Mutating a nanobody against a NUDIX domain protein

The target is a NUDIX domain protein from Rhodobacterales: MSPMPRVAPSGGRKSFVMPVHTQLAALCHRKGKKGREVLLVTSSNGRWILPKGWPIDGLNSCDAAMVEAWEEAGVKKGKVSRKALGSFLSTKLSSEGDEEPCLTKVYAIKVQKTLEDYPESDRRDRIWVSPTKAAKMVTEDGLRALLLDL

The starting nanobody, numbered sequentially rather than by an antibody scheme, is: QVQLVESGGGSVQAGGSLRLSCAASGNTYRIVIMGWFRQGPGKEREGVASIFLFTDYEYYTDSVKGRFTISQDNAKNTIYLQMNSLKPEDTAMYFCAGFRPGRRDGDPRRYRIYWGRGTQVTVSS

Every structure and outcome here is a computer prediction, with no laboratory measurement behind it.

For this binder, changing Tyr29 to Lys, Phe52 to Met, Leu53 to Tyr and Arg110 to Lys is predicted to hinder binding greatly. The nanobody docks differently. In CDR1, Tyr29 hydrogen-bonds to the target's Trp70 and Asp117 and lies against Asp117, Tyr118 and Pro119, whereas lysine makes no lasting contact. In CDR2, Met52 keeps the target's Met66 and Val67 but loses Asp63, and position 53 loses its backbone hydrogen bond to Lys77. No single mutation can be blamed, and the starting design remains the current lead.

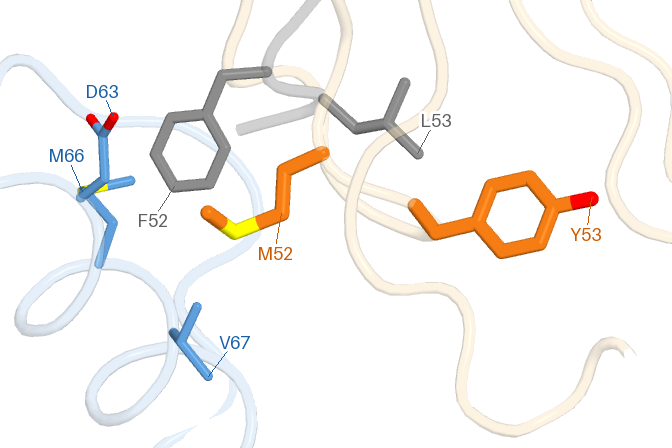
Phe52 to Met and Leu53 to Tyr near the target's Asp63, Met66 and Val67, with old side chains gray, new ones orange and target residues blue. Dashes in these pictures mark polar contacts in a single prediction; the description keeps to bonds found in a majority of the models.

Assuming the binder acquires Tyr29 to Trp and Phe52 to Asp, the complex is expected to be far less stable. No reliable pose emerges. Aspartate would put a negative charge where Phe52 covers the target's nonpolar Met66 and Val67, close to the acidic Asp63. Tryptophan may also be too bulky at position 29. Neither mutation is kept.

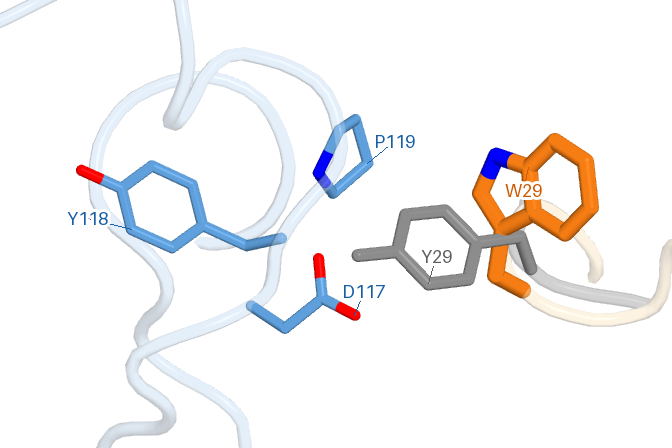
Tyr29 to Trp, overlaid on the earlier pose, beside the target's Asp117, Tyr118 and Pro119.

The binder is altered by Tyr111 to Gln, and its predicted grip is thereby loosened sharply. In CDR3, the tyrosine ring rests on the target's Asp57, which glutamine only grazes. The pose shifts, and although the binder's Arg103 gains a salt bridge to Glu71, CDR1 loses packing on Asp117 and Pro119. The broad ring probably helps seat the whole nanobody, and it is retained.

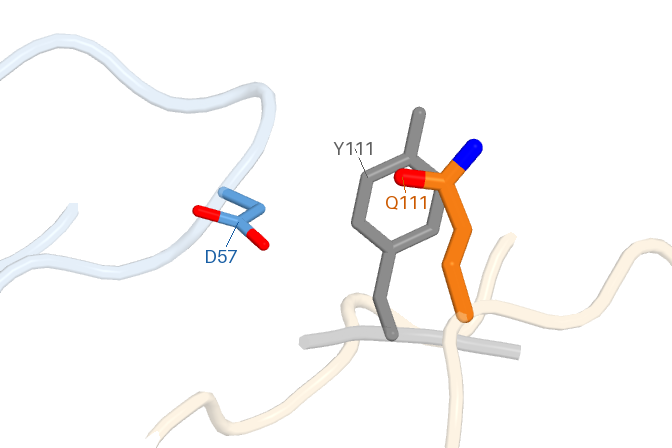
Tyr111 to Gln beside the target's Asp57.

The binder bearing Val32 to Met and Pro101 to Tyr is predicted to stick far worse than the current lead. It has no dependable pose. Val32 in CDR1 and Pro101 in CDR3 are compact residues that fit against the target's Val67 and Ile56, respectively. Both replacements are larger, so crowding is a plausible cause, and the pair is discarded.

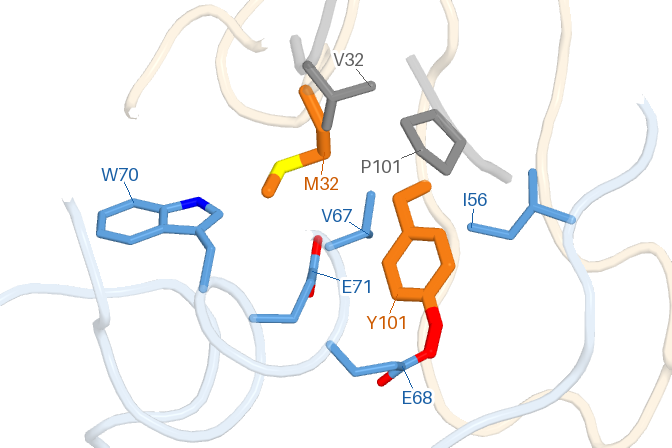
Pro101 to Tyr and Val32 to Met near the target's Ile56, Val67, Trp70 and Glu71.

For this binder, Tyr29 to Phe with Tyr57 to Asn is predicted to help binding. Phe29 gives up the hydrogen bond to the target's Asp117 but keeps the ring's packing and the backbone hydrogen bond to Trp70, suggesting that the hydroxyl is dispensable. In CDR2, Tyr57 only brushes the target's Arg82, and asparagine makes no stable contact. These contacts do not explain the gain or show which mutation supplies it. This mutant becomes the current lead.

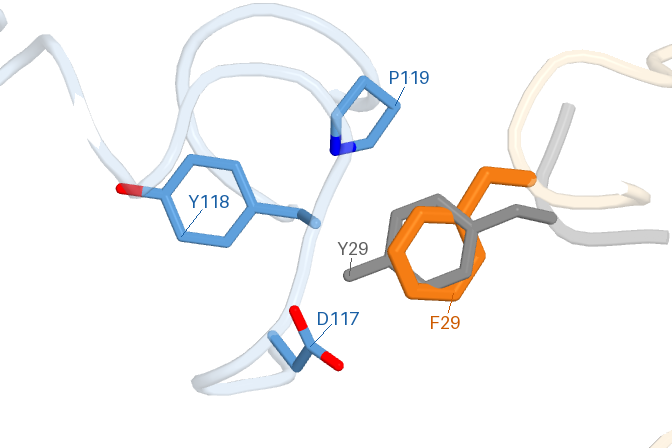
Tyr29 to Phe beside the target's Asp117, Tyr118 and Pro119.

Assuming the binder acquires Phe54 to Tyr, Phe99 to Glu, Arg109 to Lys and Tyr111 to Arg, the modelled complex is much less stable. No credible pose is found. Phe54 in CDR2 nestles among the target's Met66, Val67, Trp70 and Lys76, where a hydroxyl may fit poorly. Arg109 in CDR3 bridges to both Glu68 and Glu71, which lysine's smaller charged group might not manage. The ring at position 111 also disappears. With several possible causes, all four mutations are dropped.

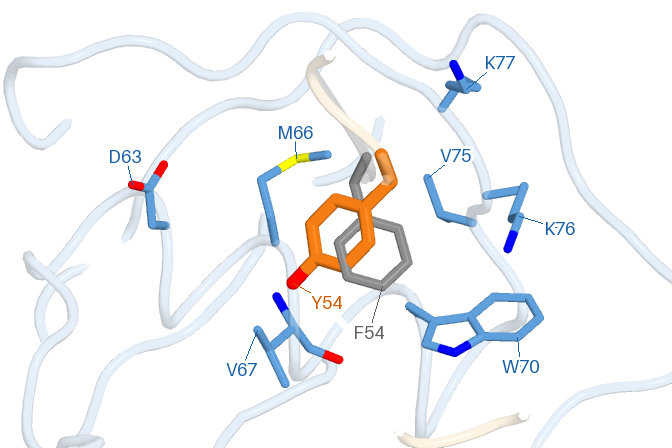
Phe54 to Tyr among the target's Met66, Val67, Trp70 and Lys76.

The binder is altered by Phe99 to Tyr, which greatly loosens its computed grip. Phe99 in CDR3 has no lasting target contact, while tyrosine hydrogen-bonds to the backbone of the target's Asp57. However, the pose shifts. The binder's Arg103 gains salt bridges to Glu68 and Glu71, but its Asp107 and Pro108 lose their packing on Trp54, Pro55 and Asp57. The new bond apparently comes at the expense of the loop's fit, so the current lead stands.

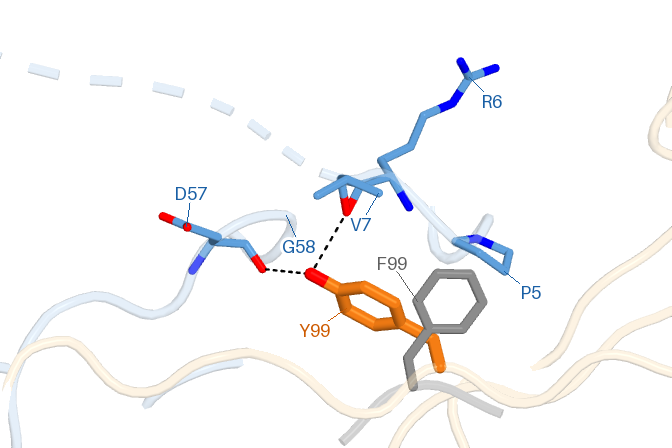
Phe99 to Tyr near the target's Asp57 and Gly58.

The binder bearing Phe52 to Ile and Phe99 to Arg is expected to stick much worse than the current lead. Its placement on the target is unresolved. Isoleucine is hydrophobic, but may not cover the target's Asp63, Met66 and Val67 as a flat ring does, and arginine adds charge at a previously nonpolar position. Either could be responsible, and neither is kept.

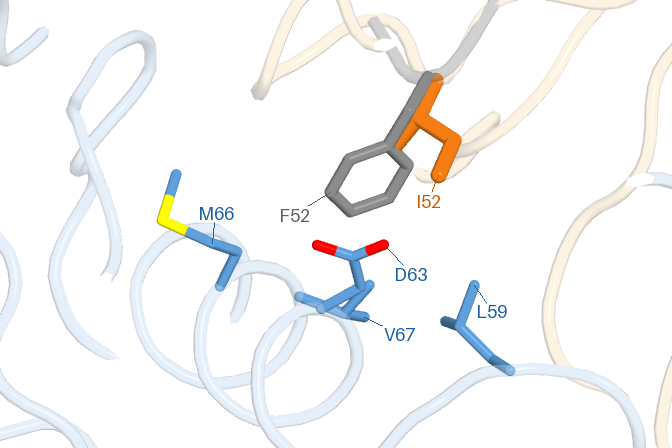
Phe52 to Ile, superimposed on the earlier pose, near the target's Leu59, Asp63, Met66 and Val67.

For this binder, Thr55 to Ser is predicted to hinder binding severely. Thr55 in CDR2 presses against the target's Met66, whereas serine, one methyl group smaller, hardly reaches it. That methyl probably supplies useful hydrophobic contact, although so small a change does not fully explain so large an effect. Threonine stays.

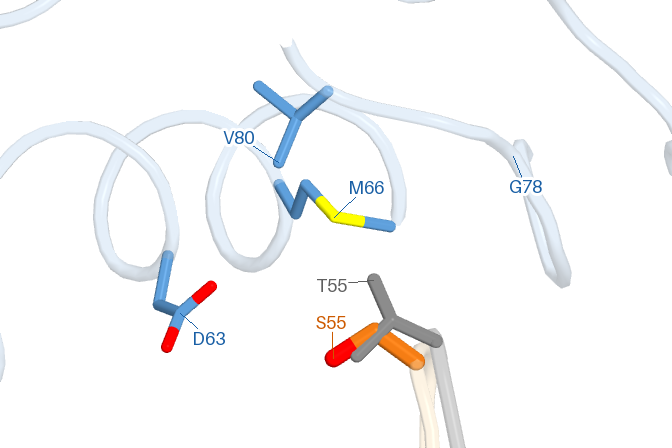
Thr55 to Ser near the target's Asp63, Met66 and Val80.

Assuming the binder acquires Asp56 to Asn, the complex is predicted to be about as stable as before. Removing this CDR2 charge breaks a salt bridge to the target's Lys77. The binder also loses Arg30's bridge to Glu71 and contacts from Leu53 and Phe54 to Lys77 and Lys76. In exchange, its Ile33 and Phe52 reach the target's Leu59, and its Asn57 hydrogen-bonds to Asp63. Gains and losses seem to cancel, and the current lead is unchanged.

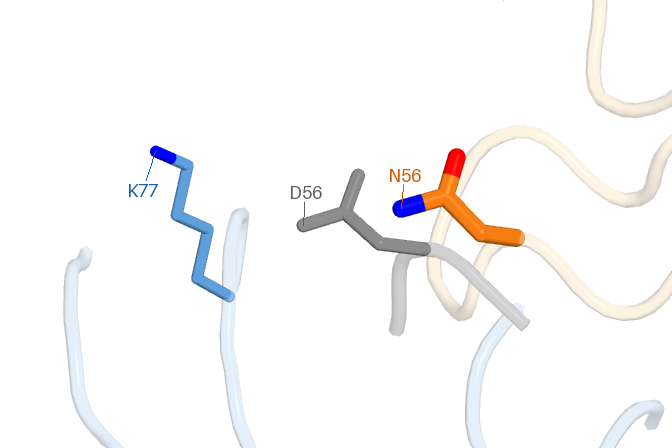
Asp56 to Asn beside the target's Lys77.

The binder is altered by Phe99 to Met, and its modelled grip is thereby tightened. Methionine settles against the target's Leu59, giving position 99 a hydrophobic contact that phenylalanine lacks. The binder's Arg104 also gains packing on Glu120. A flexible nonpolar chain probably reaches the leucine more easily than the rigid ring of phenylalanine or tyrosine. This mutant becomes the current lead.

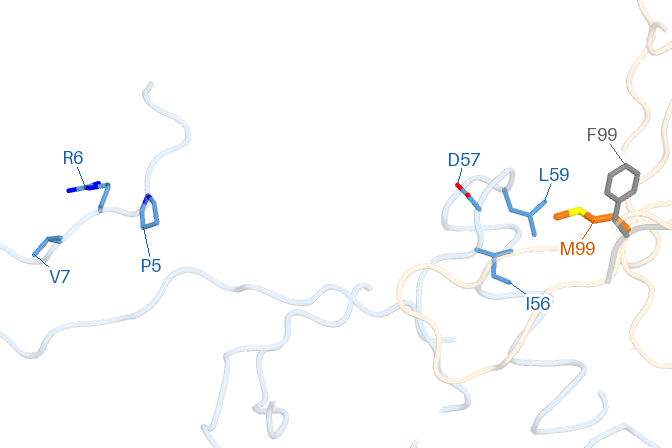
Phe99 to Met near the target's Ile56, Asp57 and Leu59.

The binder bearing Arg110 to Phe is predicted to stick far worse than the current lead. No trustworthy pose results. Arg110 in CDR3 only skims the target's Ile56 and Asp57, so direct contacts do not account for the loss. Its charge or its influence on the loop's shape may matter, and arginine is retained.

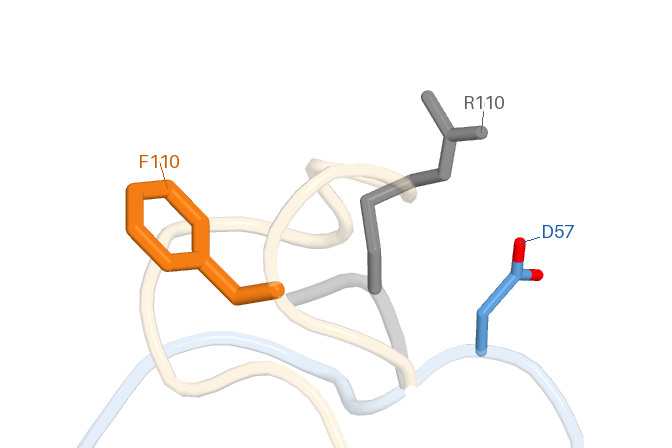
Arg110 to Phe, placed on the earlier pose, beside the target's Asp57.

For this binder, Phe54 to Val is expected to hinder binding greatly. The mutant cannot be placed with confidence. Phe54 spans the target's Met66, Val67, Trp70 and Lys76 while its backbone hydrogen-bonds to that of Gly78. Valine is short and branches next to the backbone, so it probably cannot fill this site. The mutation is rejected.

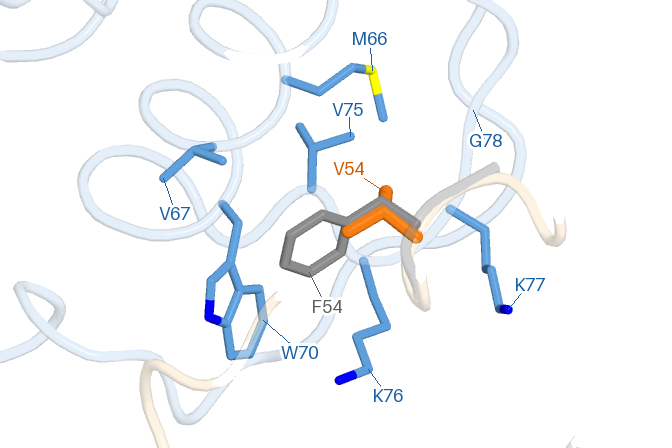
Phe54 to Val, overlaid on the earlier pose, among the target's Met66, Val67, Trp70, Lys76 and Gly78.

Assuming the binder acquires Asp105 to Tyr, the computed complex is far less stable. Both residues make only glancing contact with the target's Trp54. The pose shifts, however, and the binder's neighboring Arg104 loses its salt bridges to Glu68 and Glu71 and its packing on Glu72. The damage appears to be indirect, through displacement of CDR3 from this acidic helix. Aspartate stays.

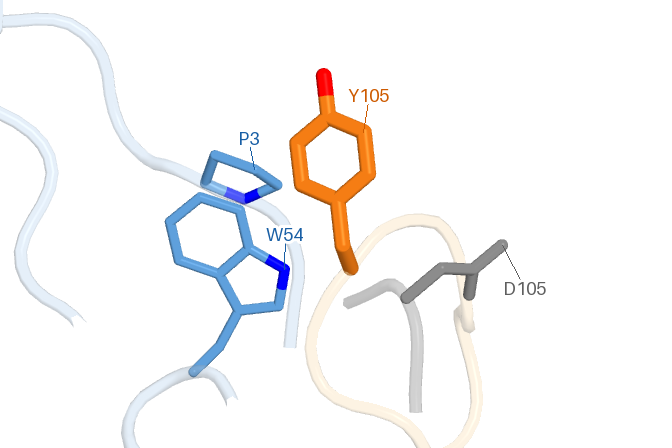
Asp105 to Tyr near the target's Pro3 and Trp54.

The binder is altered by Phe29 to Leu, which tightens its predicted grip. Leucine loses contact with the target's Asp117, but still packs against Trp70, Tyr118 and Pro119 and keeps the backbone hydrogen bond to Trp70. The site evidently needs no aromatic ring. A smaller hydrophobic group may fit more comfortably, though no new contact explains the gain. This mutant becomes the current lead.

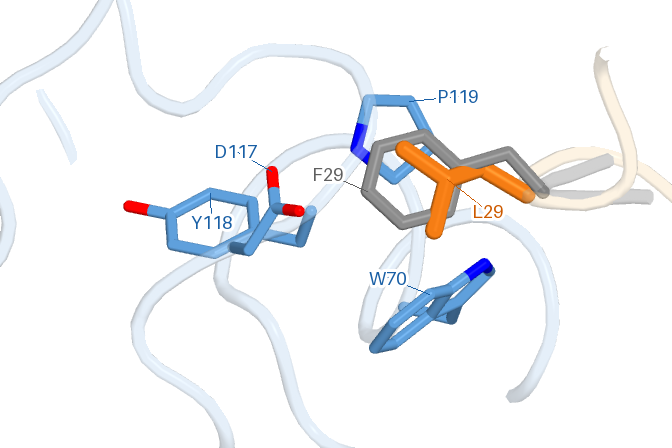
Phe29 to Leu among the target's Trp70, Asp117, Tyr118 and Pro119.

The binder bearing Ile33 to Ala, Phe54 to Leu, Arg104 to Lys and Asp107 to Gly is predicted to stick better than the current lead. Leu54, longer than valine, preserves all of phenylalanine's contacts. Lys104 keeps salt bridges to the target's Glu68, Glu72 and Glu120, but loses the one to Glu71 and a hydrogen bond to the Lys52 backbone. Ala33 gives up a faint contact with Leu59, Gly107 scarcely meets Trp54, and the binder's Pro108 leaves Pro55 and Asp57. Meanwhile its Phe52, Asp56 and Pro101 gain packing on Leu59, Lys77 and Val67, respectively. Smaller side chains may let the loops settle differently, but the credit belongs to the set. All four enter the current lead.

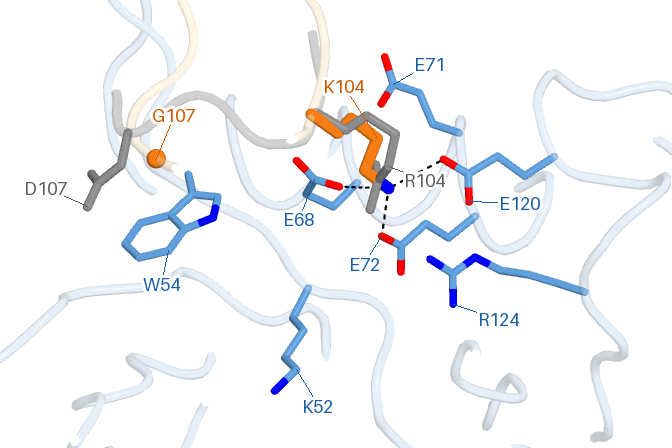
Arg104 to Lys and Asp107 to Gly near the target's Trp54, Glu68, Glu72 and Glu120.

For this binder, Leu54 to Lys with Asp56 to Tyr is predicted to hinder binding severely. No convincing pose is obtained. Lysine would bring a charge into a largely hydrophobic site beside the target's Lys76, and tyrosine cannot form the salt bridge to Lys77. The earlier tolerance of Asn56 makes Lys54 the likelier cause, though it is not tested alone. Both mutations are discarded.

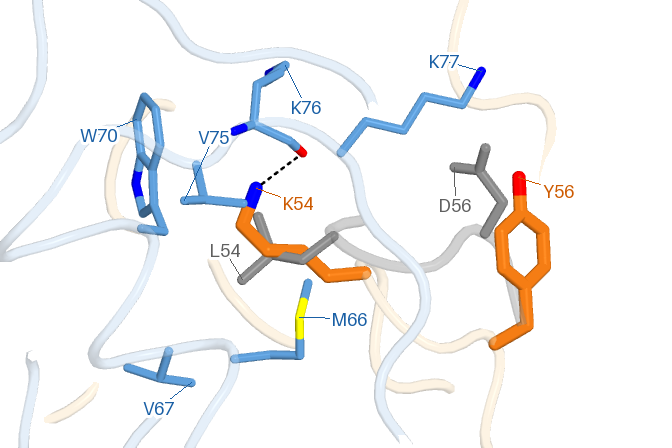
Leu54 to Lys and Asp56 to Tyr near the target's Met66, Trp70, Lys76 and Lys77.

Assuming the binder acquires Leu29 to Phe, Arg30 to Gly, Gly107 to Pro and Tyr111 to Leu, the complex is expected to be less stable. Gly30 forfeits arginine's salt bridge to the target's Glu71 and its packing on Pro119, and Phe29 reverses an earlier gain. Pro107 packs on the target's Trp54, and Leu111 trades Asp57 for Ile56 and Leu59, while the binder's Met99 loses Leu59. The new contacts apparently fail to offset the losses, and the current lead is kept.

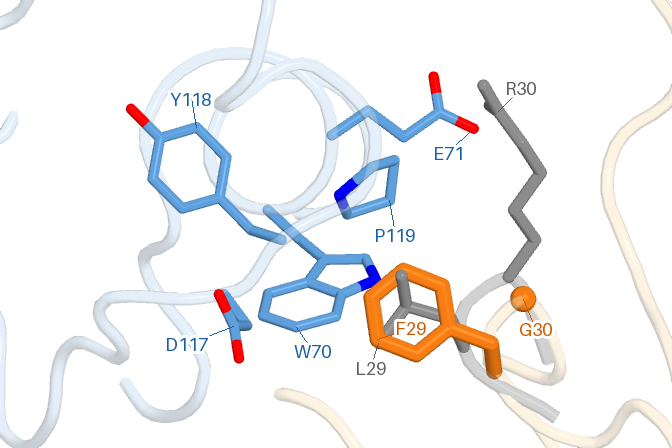
Leu29 to Phe and Arg30 to Gly near the target's Trp70, Glu71, Tyr118 and Pro119.

The best design overall carries Tyr29 to Leu, Ile33 to Ala, Phe54 to Leu, Tyr57 to Asn, Phe99 to Met, Arg104 to Lys and Asp107 to Gly. It has a confidently modelled interface and is predicted to bind far better than the starting nanobody.

Its sequence is: QVQLVESGGGSVQAGGSLRLSCAASGNTLRIVAMGWFRQGPGKEREGVASIFLLTDNEYYTDSVKGRFTISQDNAKNTIYLQMNSLKPEDTAMYFCAGMRPGRKDGGPRRYRIYWGRGTQVTVSS

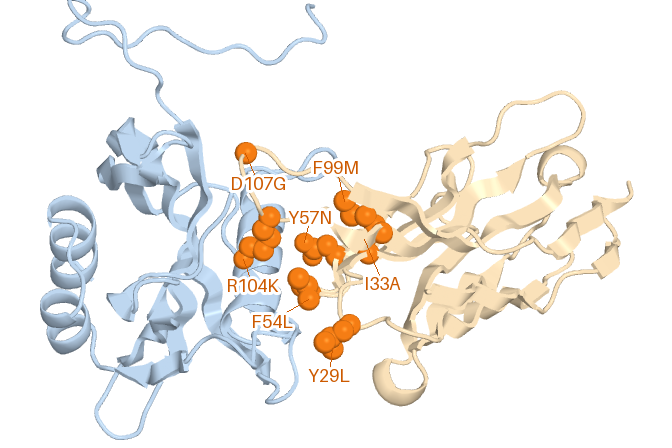
The whole final complex, with the target pale blue, the binder pale orange and side chains that differ from the start as orange spheres.

Against this target, the predictions favor close hydrophobic packing on the helix bearing Met66, Val67 and Trp70. The binder supplies it with compact residues at 32 and 101, phenylalanine at 52, leucine or phenylalanine at 54 and threonine at 55. They also favor leucine at binder position 29, against the target's Trp70, Tyr118 and Pro119, and flexible methionine at 99, against Leu59.

The target's Glu68, Glu71, Glu72 and Glu120 are matched by positive side chains at binder positions 30, 104 and 109. Backbone hydrogen bonds from positions 29, 53, 54 and 109 accompany this arrangement, while Asp56's salt bridge to the target's Lys77 appears negotiable. Binder Asp105, Arg110 and Tyr111 are best preserved, even though the first two make little direct contact.

The predictions disfavor valine at 54, serine at 55 and tyrosine at 99. Less certainly, because those mutations come in groups, they disfavor charge at 29, 52, 54 or 99 and added bulk at 32 or 101. A new polar contact is unlikely to pay if it displaces the loops that already fit.